User: A histidine near the end of a helix marks the site on this target, an IS200-family transposase from Bacillales. The binder is a nanobody, numbered sequentially rather than by an antibody scheme.

Target: MQEYRRTATTVSLINYHFVFCPRYRRKVLVKQVKIRFKELLAEICHQNSWFIVAMEVMPDHVHLFLNCLPTDSPSDVMAKVKGVTSRILRKEFKHLAHLPSL

Starting binder: QLQLVESGGGLVQAGGSLRLSCTASGFTENMGWFRQGPGKEREFVASISWRDGITNYADSVKGRFTISRDNAKNTLYLQMNSLKSEDTAVYYCAAGLWWPSGDVSEPSSYEYWGKGTRVTVSS

Structure prediction before any mutation:
Amino acid sequence: MQEYRRTATTVSLINYHFVFCPRYRRKVLVKQVKIRFKELLAEICHQNSWFIVAMEVMPDHVHLFLNCLPTDSPSDVMAKVKGVTSRILRKEFKHLAHLPSL
Amino acid sequence: QLQLVESGGGLVQAGGSLRLSCTASGFTENMGWFRQGPGKEREFVASISWRDGITNYADSVKGRFTISRDNAKNTLYLQMNSLKSEDTAVYYCAAGLWWPSGDVSEPSSYEYWGKGTRVTVSS
């Protein structure tokens, strides 16, 4: 579902489709890591006013369809999503803690 | 892990009122209340979304129950008025992280569940 975002002078809507992987396509997004990744992603998107239209999390990649403002560059969105999730998941899951990044 | 904690259950006389609360430990997109009466299956009561505030109610509670949420406190409420003995049940808070692809009245549309709070309506 798409929803118009309103400001005092404009109404605009931008949808991005991202497909991204953990580094080296590691199959790390399983079980409790997958659950926690989804929670973190929802919170990151909420904090940045990005709305999740659809999300599919596979062990080694993610499909993410986001509704964003026109000023949200795709590269900045991806950097925030991957950076925050990687940092927090490595902190919370010991089997990931020794990786330099996800 | 996201946690949901219900409170506000208790004993109340028929015709009375009760307000249930559910505090979430983090962001939720869709939240709802389900209930399970003695010898019955869990049934949908009401739902509310964060994004657009749209509410849905089971026919059996329309006009008597009001669902609401305080997004600043991550808290879901159920105001129950004109209570009947058939409302006696354990009430469960449920939540999902994004807009479900399925029916909001289906338990499978929610990923997280509280442990429940008992409501008993005496005649």
């Amino acid at each position: 579902m798409q929803e118009y975002r309103r400001t005092a002078t404009t109404v605009s809507l931008i949808n991005y489709h991202f497909v991204f992987c953990p580094r080296y396509r590691r199959k790390v997004l399983v079980k409790q890591v997958k659950i926690r990744f989804k929670e973190l992603l929802a919170e990151i998107c909420h904090q940045n006013s990005w709305f999740i239209v659809a999300m599919e999390v596979m062990p080694d990649h993610v499909h993410l369809f986001l509704n964003c403002l026109p000023t949200d560059s795709p590269s900045d969105v991806m950097a925030k999503v991957k950076g925050v999730t990687s940092r927090i998941l490595r902190k919370e899951f010991k089997h990931l803690a020794h990786l330099p990044s996800l | 892990q996201l946690q949901l904690v219900e409170s506000g259950g208790g004993l109340v006389q028929a015709g009375g009122s009760l307000r249930l609360s559910c505090t979430a430990s983090g962001f939720t997109e869709n939240m709802g209340w389900f209930r399970q009466g003695p010898g019955k299956e869990r049934e949908f009561v009401a739902s509310i979304s964060w994004r657009d505030g749209i509410t849905n109610y089971a026919d059996s509670v329309k006009g008597r129950f009001t669902i609401s949420r305080d997004n600043a406190k991550n808290t879901l409420y159920l105001q129950m008025n004109s209570l009947k003995s058939e409302d006696t049940a354990v009430y469960y808070c449920a939540a999902g992280l994004w807009w479900p692809s399925g029916d909001v009245s289906e338990p499978s549309s929610y990923e997280y569940w509280g442990k429940g709070t008992r409501v008993t309506v005496s005649s």

What evidence do the comparisons rest on?

Reply: Every structure and change in binding is a computational prediction, unconfirmed by measurement.

User: Each step starts from the best design so far. Which direction does binding move with W50R?

Reply: Upward, by prediction. The starting binder has no reliable placement, whereas Arg50, in its CDR2 loop, now rests against target His46. A flexible, polar side chain may fit there more easily than bulky tryptophan. W50R is carried forward.

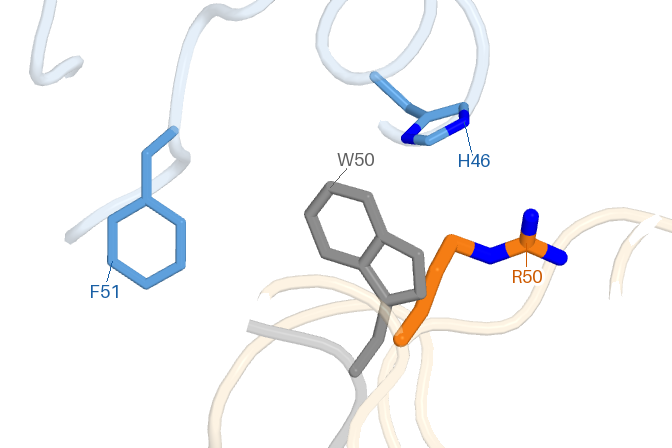
W50R beside target His46 and Phe51, with the old side chain gray, the new one orange and target residues blue. Only one of the repeated predictions is pictured each time, with dashes for its possible hydrogen bonds; the text counts only contacts that most of the models share.

User: Does F27H reduce binding to the target?

Reply: Yes, it sharply reduces predicted binding. Phe27, in the binder's CDR1, lies against Ala42, Glu43 and His46 on the target helix. With histidine, no convincing complex forms, perhaps because its smaller, more polar ring covers that patch poorly.

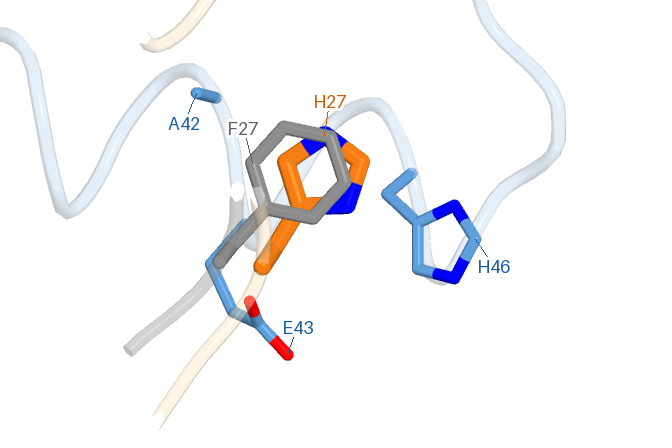
F27H beside target Ala42, Glu43 and His46.

User: True or false: relative to the best design so far, F27N would favor binding.

Reply: False; it is expected to disfavor binding strongly. A short polar amide replaces the ring lying on the helix, and the binder's placement becomes uncertain. This again suggests a need for nonpolar surface, and Phe27 stays.

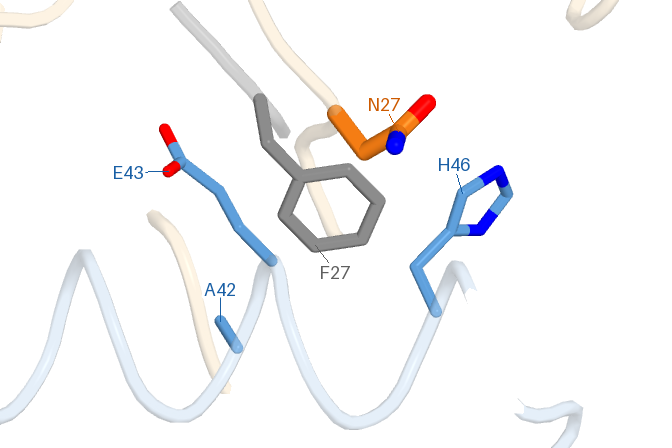
F27N with target Ala42, Glu43 and His46.

User: Is the L97I variant a poorer binder?

Reply: Yes, a far poorer one in the predictions. Leu97, in the binder's CDR3, sits against target Lys38 and Glu39, while the variant has no dependable docking. Isoleucine is similarly hydrophobic but branches nearer the backbone, so shape probably matters. Leu97 stays.

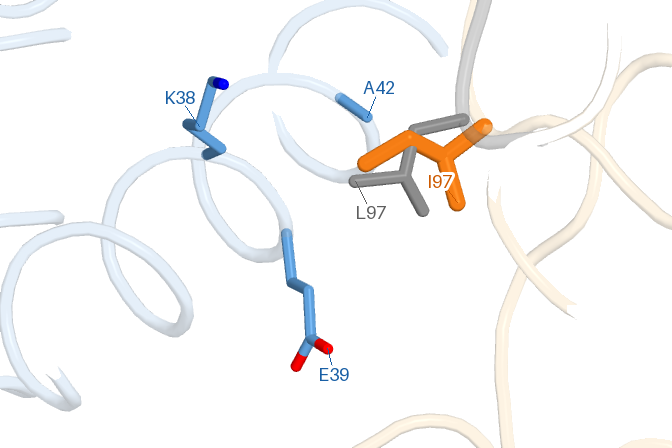
L97I near target Lys38, Glu39 and Ala42.

User: Do R50Y and W99E together disrupt association with the target?

Reply: No, modelled association is about unchanged. Binder Tyr50 leans on target His46 as arginine does. Glu99 gives up the tryptophan's contact with target Phe51, and binder Phe27 loses target Glu43. The substitutions could be individually neutral or could offset each other, and neither is kept.

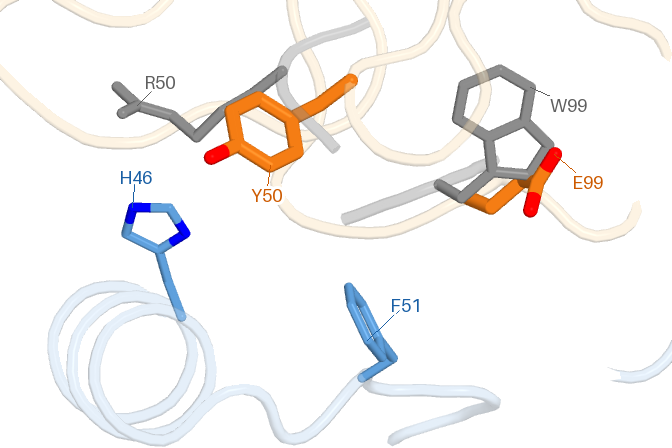
R50Y and W99E with target His46 and Phe51.

User: After R51W, how well does this binder bind?

Reply: Probably much less well, according to the prediction. Binder Arg51 lies against Phe51 on a target strand, and tryptophan leaves the complex poorly defined. Its rigid rings may not fit where a flexible arginine does. Arg51 stays.

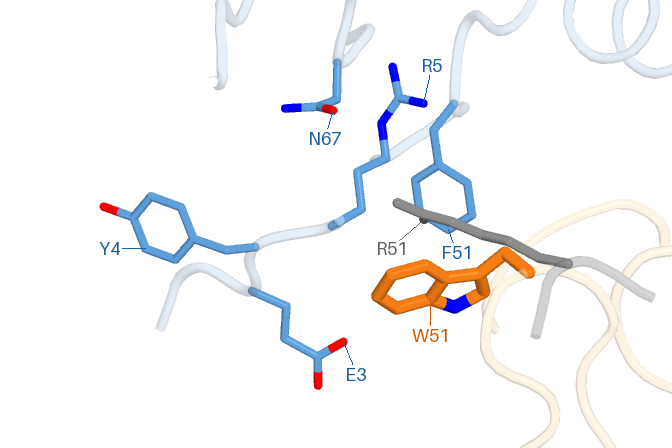
R51W among target Glu3, Tyr4, Arg5, Phe51 and Asn67.

User: Which direction does binding move with N30L?

Reply: Upward, by a large computed margin. Neither asparagine nor leucine at this CDR1 position touches the target consistently, so direct contacts do not explain the gain. Elsewhere, binder Glu111 gains a salt bridge to target Lys38. Leucine might help arrange the loops, though that is conjecture. N30L joins W50R in the best design so far.

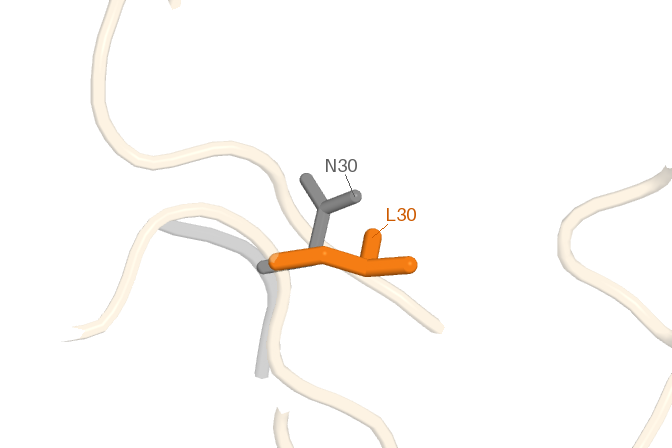
N30L, with no target residue close enough to be drawn.

User: Does L97V reduce binding?

Reply: Yes, predicted binding falls steeply. Binder Leu97 now touches target Lys38, Glu39 and Ala42, and the valine variant cannot be placed reliably. Valine is shorter and shares isoleucine's early branching, so both may miss the fit that leucine achieves. Leu97 stays.

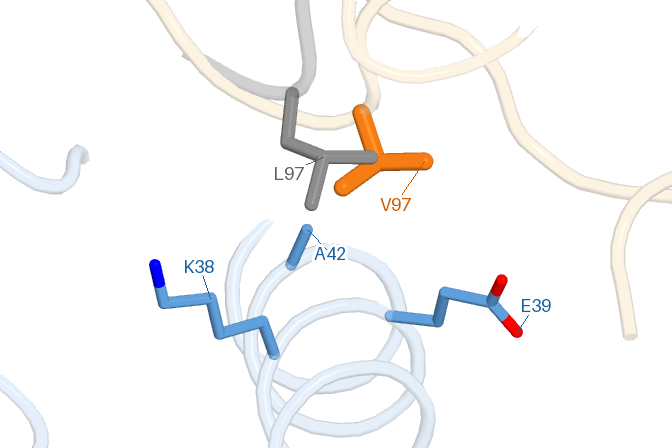
L97V beside target Lys38, Glu39 and Ala42.

User: True or false: D52R would favor binding.

Reply: False; computed binding is essentially unaffected. Binder Asp52 only grazes target Glu3, whereas arginine presses against it and forms a backbone hydrogen bond. It also brings positive charge near target Arg6, which may cancel the benefit. Asp52 is retained.

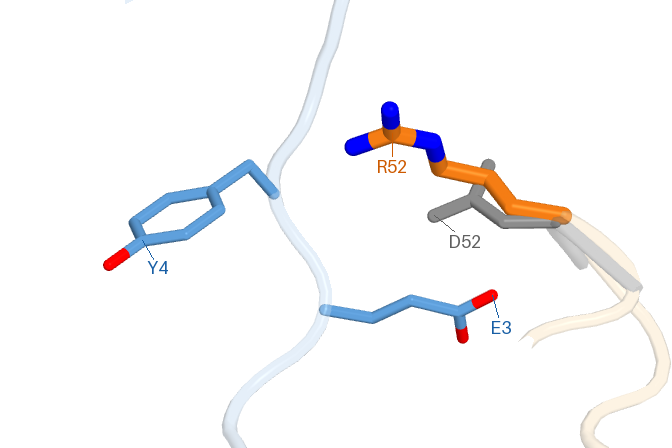
D52R near target Glu3 and Tyr4.

User: Is the R51A variant a poorer binder than the best design so far?

Reply: Yes, it is predicted to be much poorer. Alanine loses the arginine's contact with target Phe51 and finds no lasting replacement. Since tryptophan also fares badly, the position seems to need reach without excess bulk, and possibly positive charge. Arg51 stays.

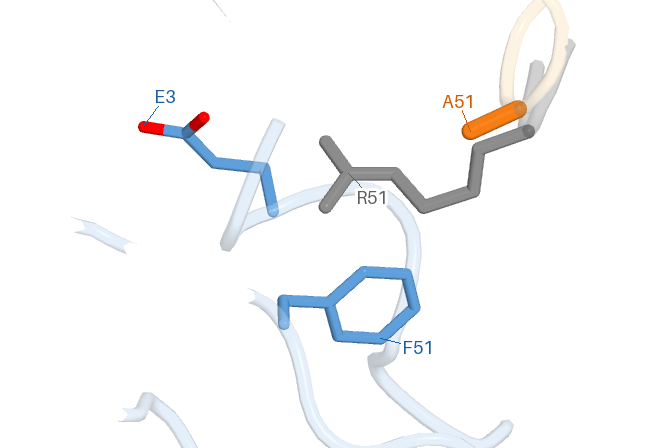
R51A with target Glu3 and Phe51.

User: Does F27L disrupt association?

Reply: Yes, modelled association is severely disrupted. Leucine still meets target His46 but loses Ala42 and Glu43. Hydrophobicity alone appears insufficient, and the flat phenyl ring probably spans this stretch of helix better. The binder keeps Phe27.

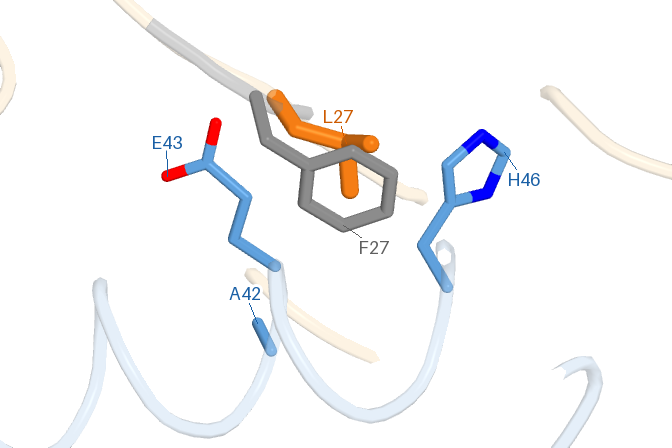
F27L against target Ala42, Glu43 and His46.

User: After Y112A, how well does the binder bind?

Reply: Probably less well than before, by prediction. Tyr112, at the end of the binder's CDR3, rests on target Glu39 and hydrogen-bonds to it. Alanine removes both interactions, so either could account for the decline. The substitution is dropped.

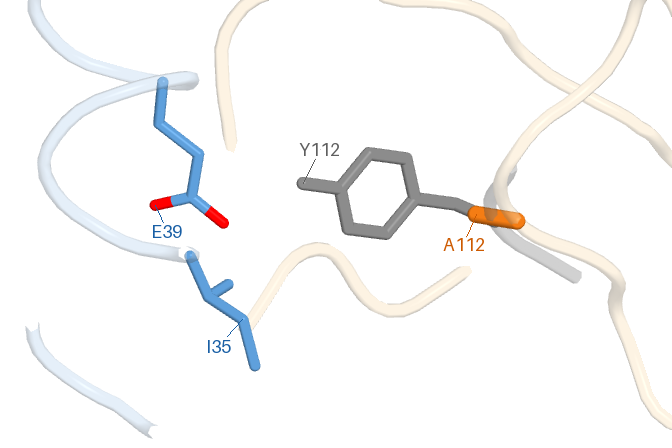
Y112A near target Ile35 and Glu39.

User: Which direction does binding move with F27Y plus L97I?

Reply: Far downward, in the prediction. The original pair covers target Lys38, Glu39, Ala42, Glu43 and His46, while the variant has no trustworthy placement. L97I is already damaging alone in an earlier design, so the tyrosine's own effect is unknown. Neither is kept.

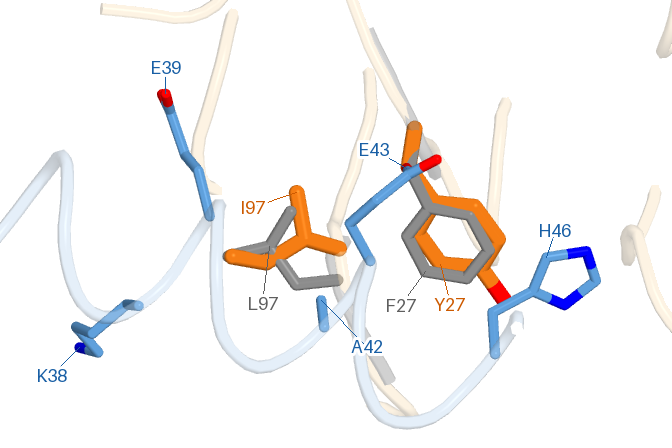
F27Y and L97I along target Lys38, Glu39, Ala42, Glu43 and His46.

User: Do R50M and R51K together reduce binding?

Reply: Yes, they greatly reduce expected binding. Beforehand, binder Arg50 only brushes target His46, and Arg51 lies on target Phe51. Afterward, the docking is uncertain. Lysine preserves charge but lacks arginine's flat guanidinium group, which may matter against a ring, though methionine could also contribute. Both arginines stay.

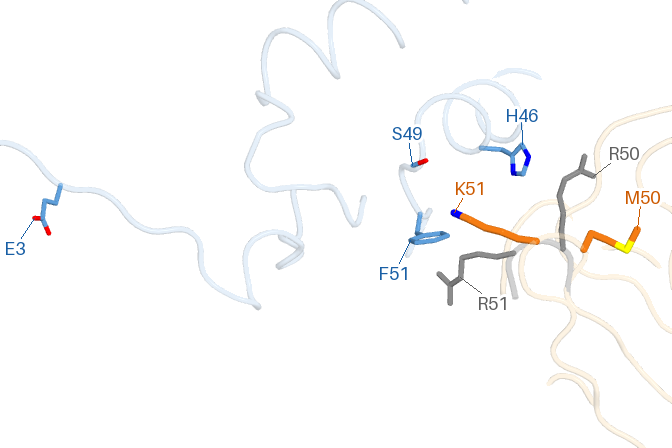
R50M and R51K with target Glu3, His46, Ser49 and Phe51.

User: True or false: W99I with Y112F would favor binding.

Reply: True, as predicted. Binder position 99 trades a glancing contact with target Met1 for one with Val53. Phe112 gives up the tyrosine's hydrogen bond and packing with target Glu39 and settles against Ile35, a plausible hydrophobic partner. Binder Trp98 also loses contact with target Lys38. Neither substitution can be credited alone, and both are carried forward.

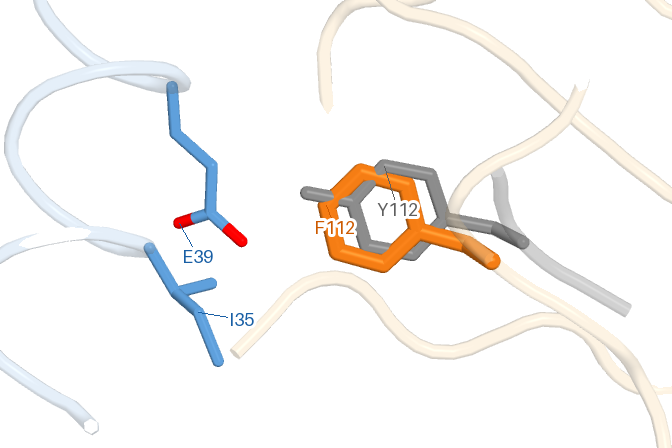
Y112F beside target Ile35 and Glu39.

User: Is the variant with W98D and F112K a poorer binder?

Reply: Yes, computed binding is far poorer. Binder Trp98 lies on target Ile52 and Met55, and Phe112 on target Ile35. With both replaced, no credible complex emerges. Charged groups probably suit these nonpolar patches badly, but their separate effects are unresolved. Neither is kept.

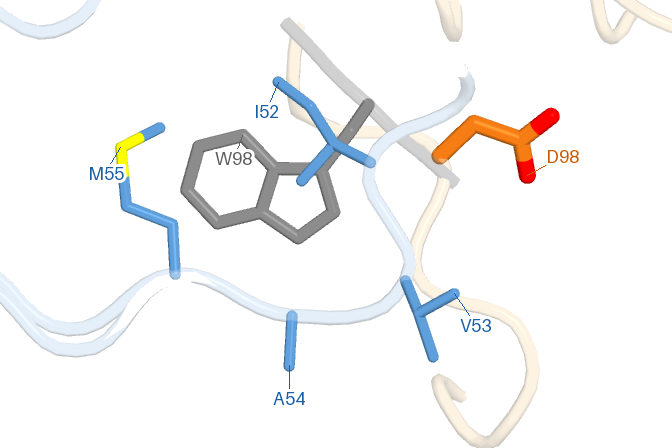
W98D, laid onto the earlier design's pose, with target Ile52, Val53, Ala54 and Met55.

User: Which design is best overall?

Reply: The one carrying N30L, W50R, W99I and Y112F. It is predicted to bind far better than the start, with moderate confidence in the modelled interface.

Final binder: QLQLVESGGGLVQAGGSLRLSCTASGFTELMGWFRQGPGKEREFVASISRRDGITNYADSVKGRFTISRDNAKNTLYLQMNSLKSEDTAVYYCAAGLWIPSGDVSEPSSYEFWGKGTRVTVSS

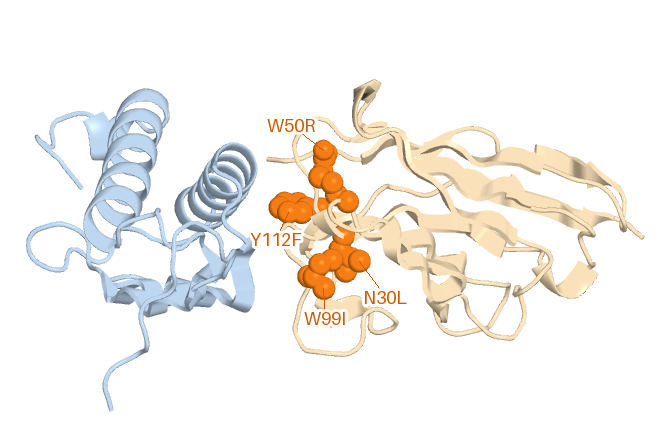
The whole final complex, with the target pale blue, the binder pale orange and side chains that differ from the start as orange spheres.

User: What does this target want from a binder?

Reply: The predictions favor closely fitted nonpolar side chains along the target helix: phenylalanine at binder position 27 over Ala42, Glu43 and His46, leucine at 97 over Lys38, Glu39 and Ala42, and an aromatic ring at 112 by Ile35. Around them, binder Glu111 pairs with target Lys38, binder Gln1 touches Ile35, and binder Leu2 makes a backbone hydrogen bond to Glu39.

On the target strand, they favor arginine at binder position 51 against Phe51 and, less certainly, tryptophan at 98 against Ile52 and Met55. Leucine is preferred at binder position 30, apparently for indirect reasons, and arginine over tryptophan at 50, while 52 and 99 look more tolerant.

They argue against polar or smaller replacements at 27, early branching at 97, tiny or very bulky residues at 51, alanine at 112, and charges placed at 98 and 112 together.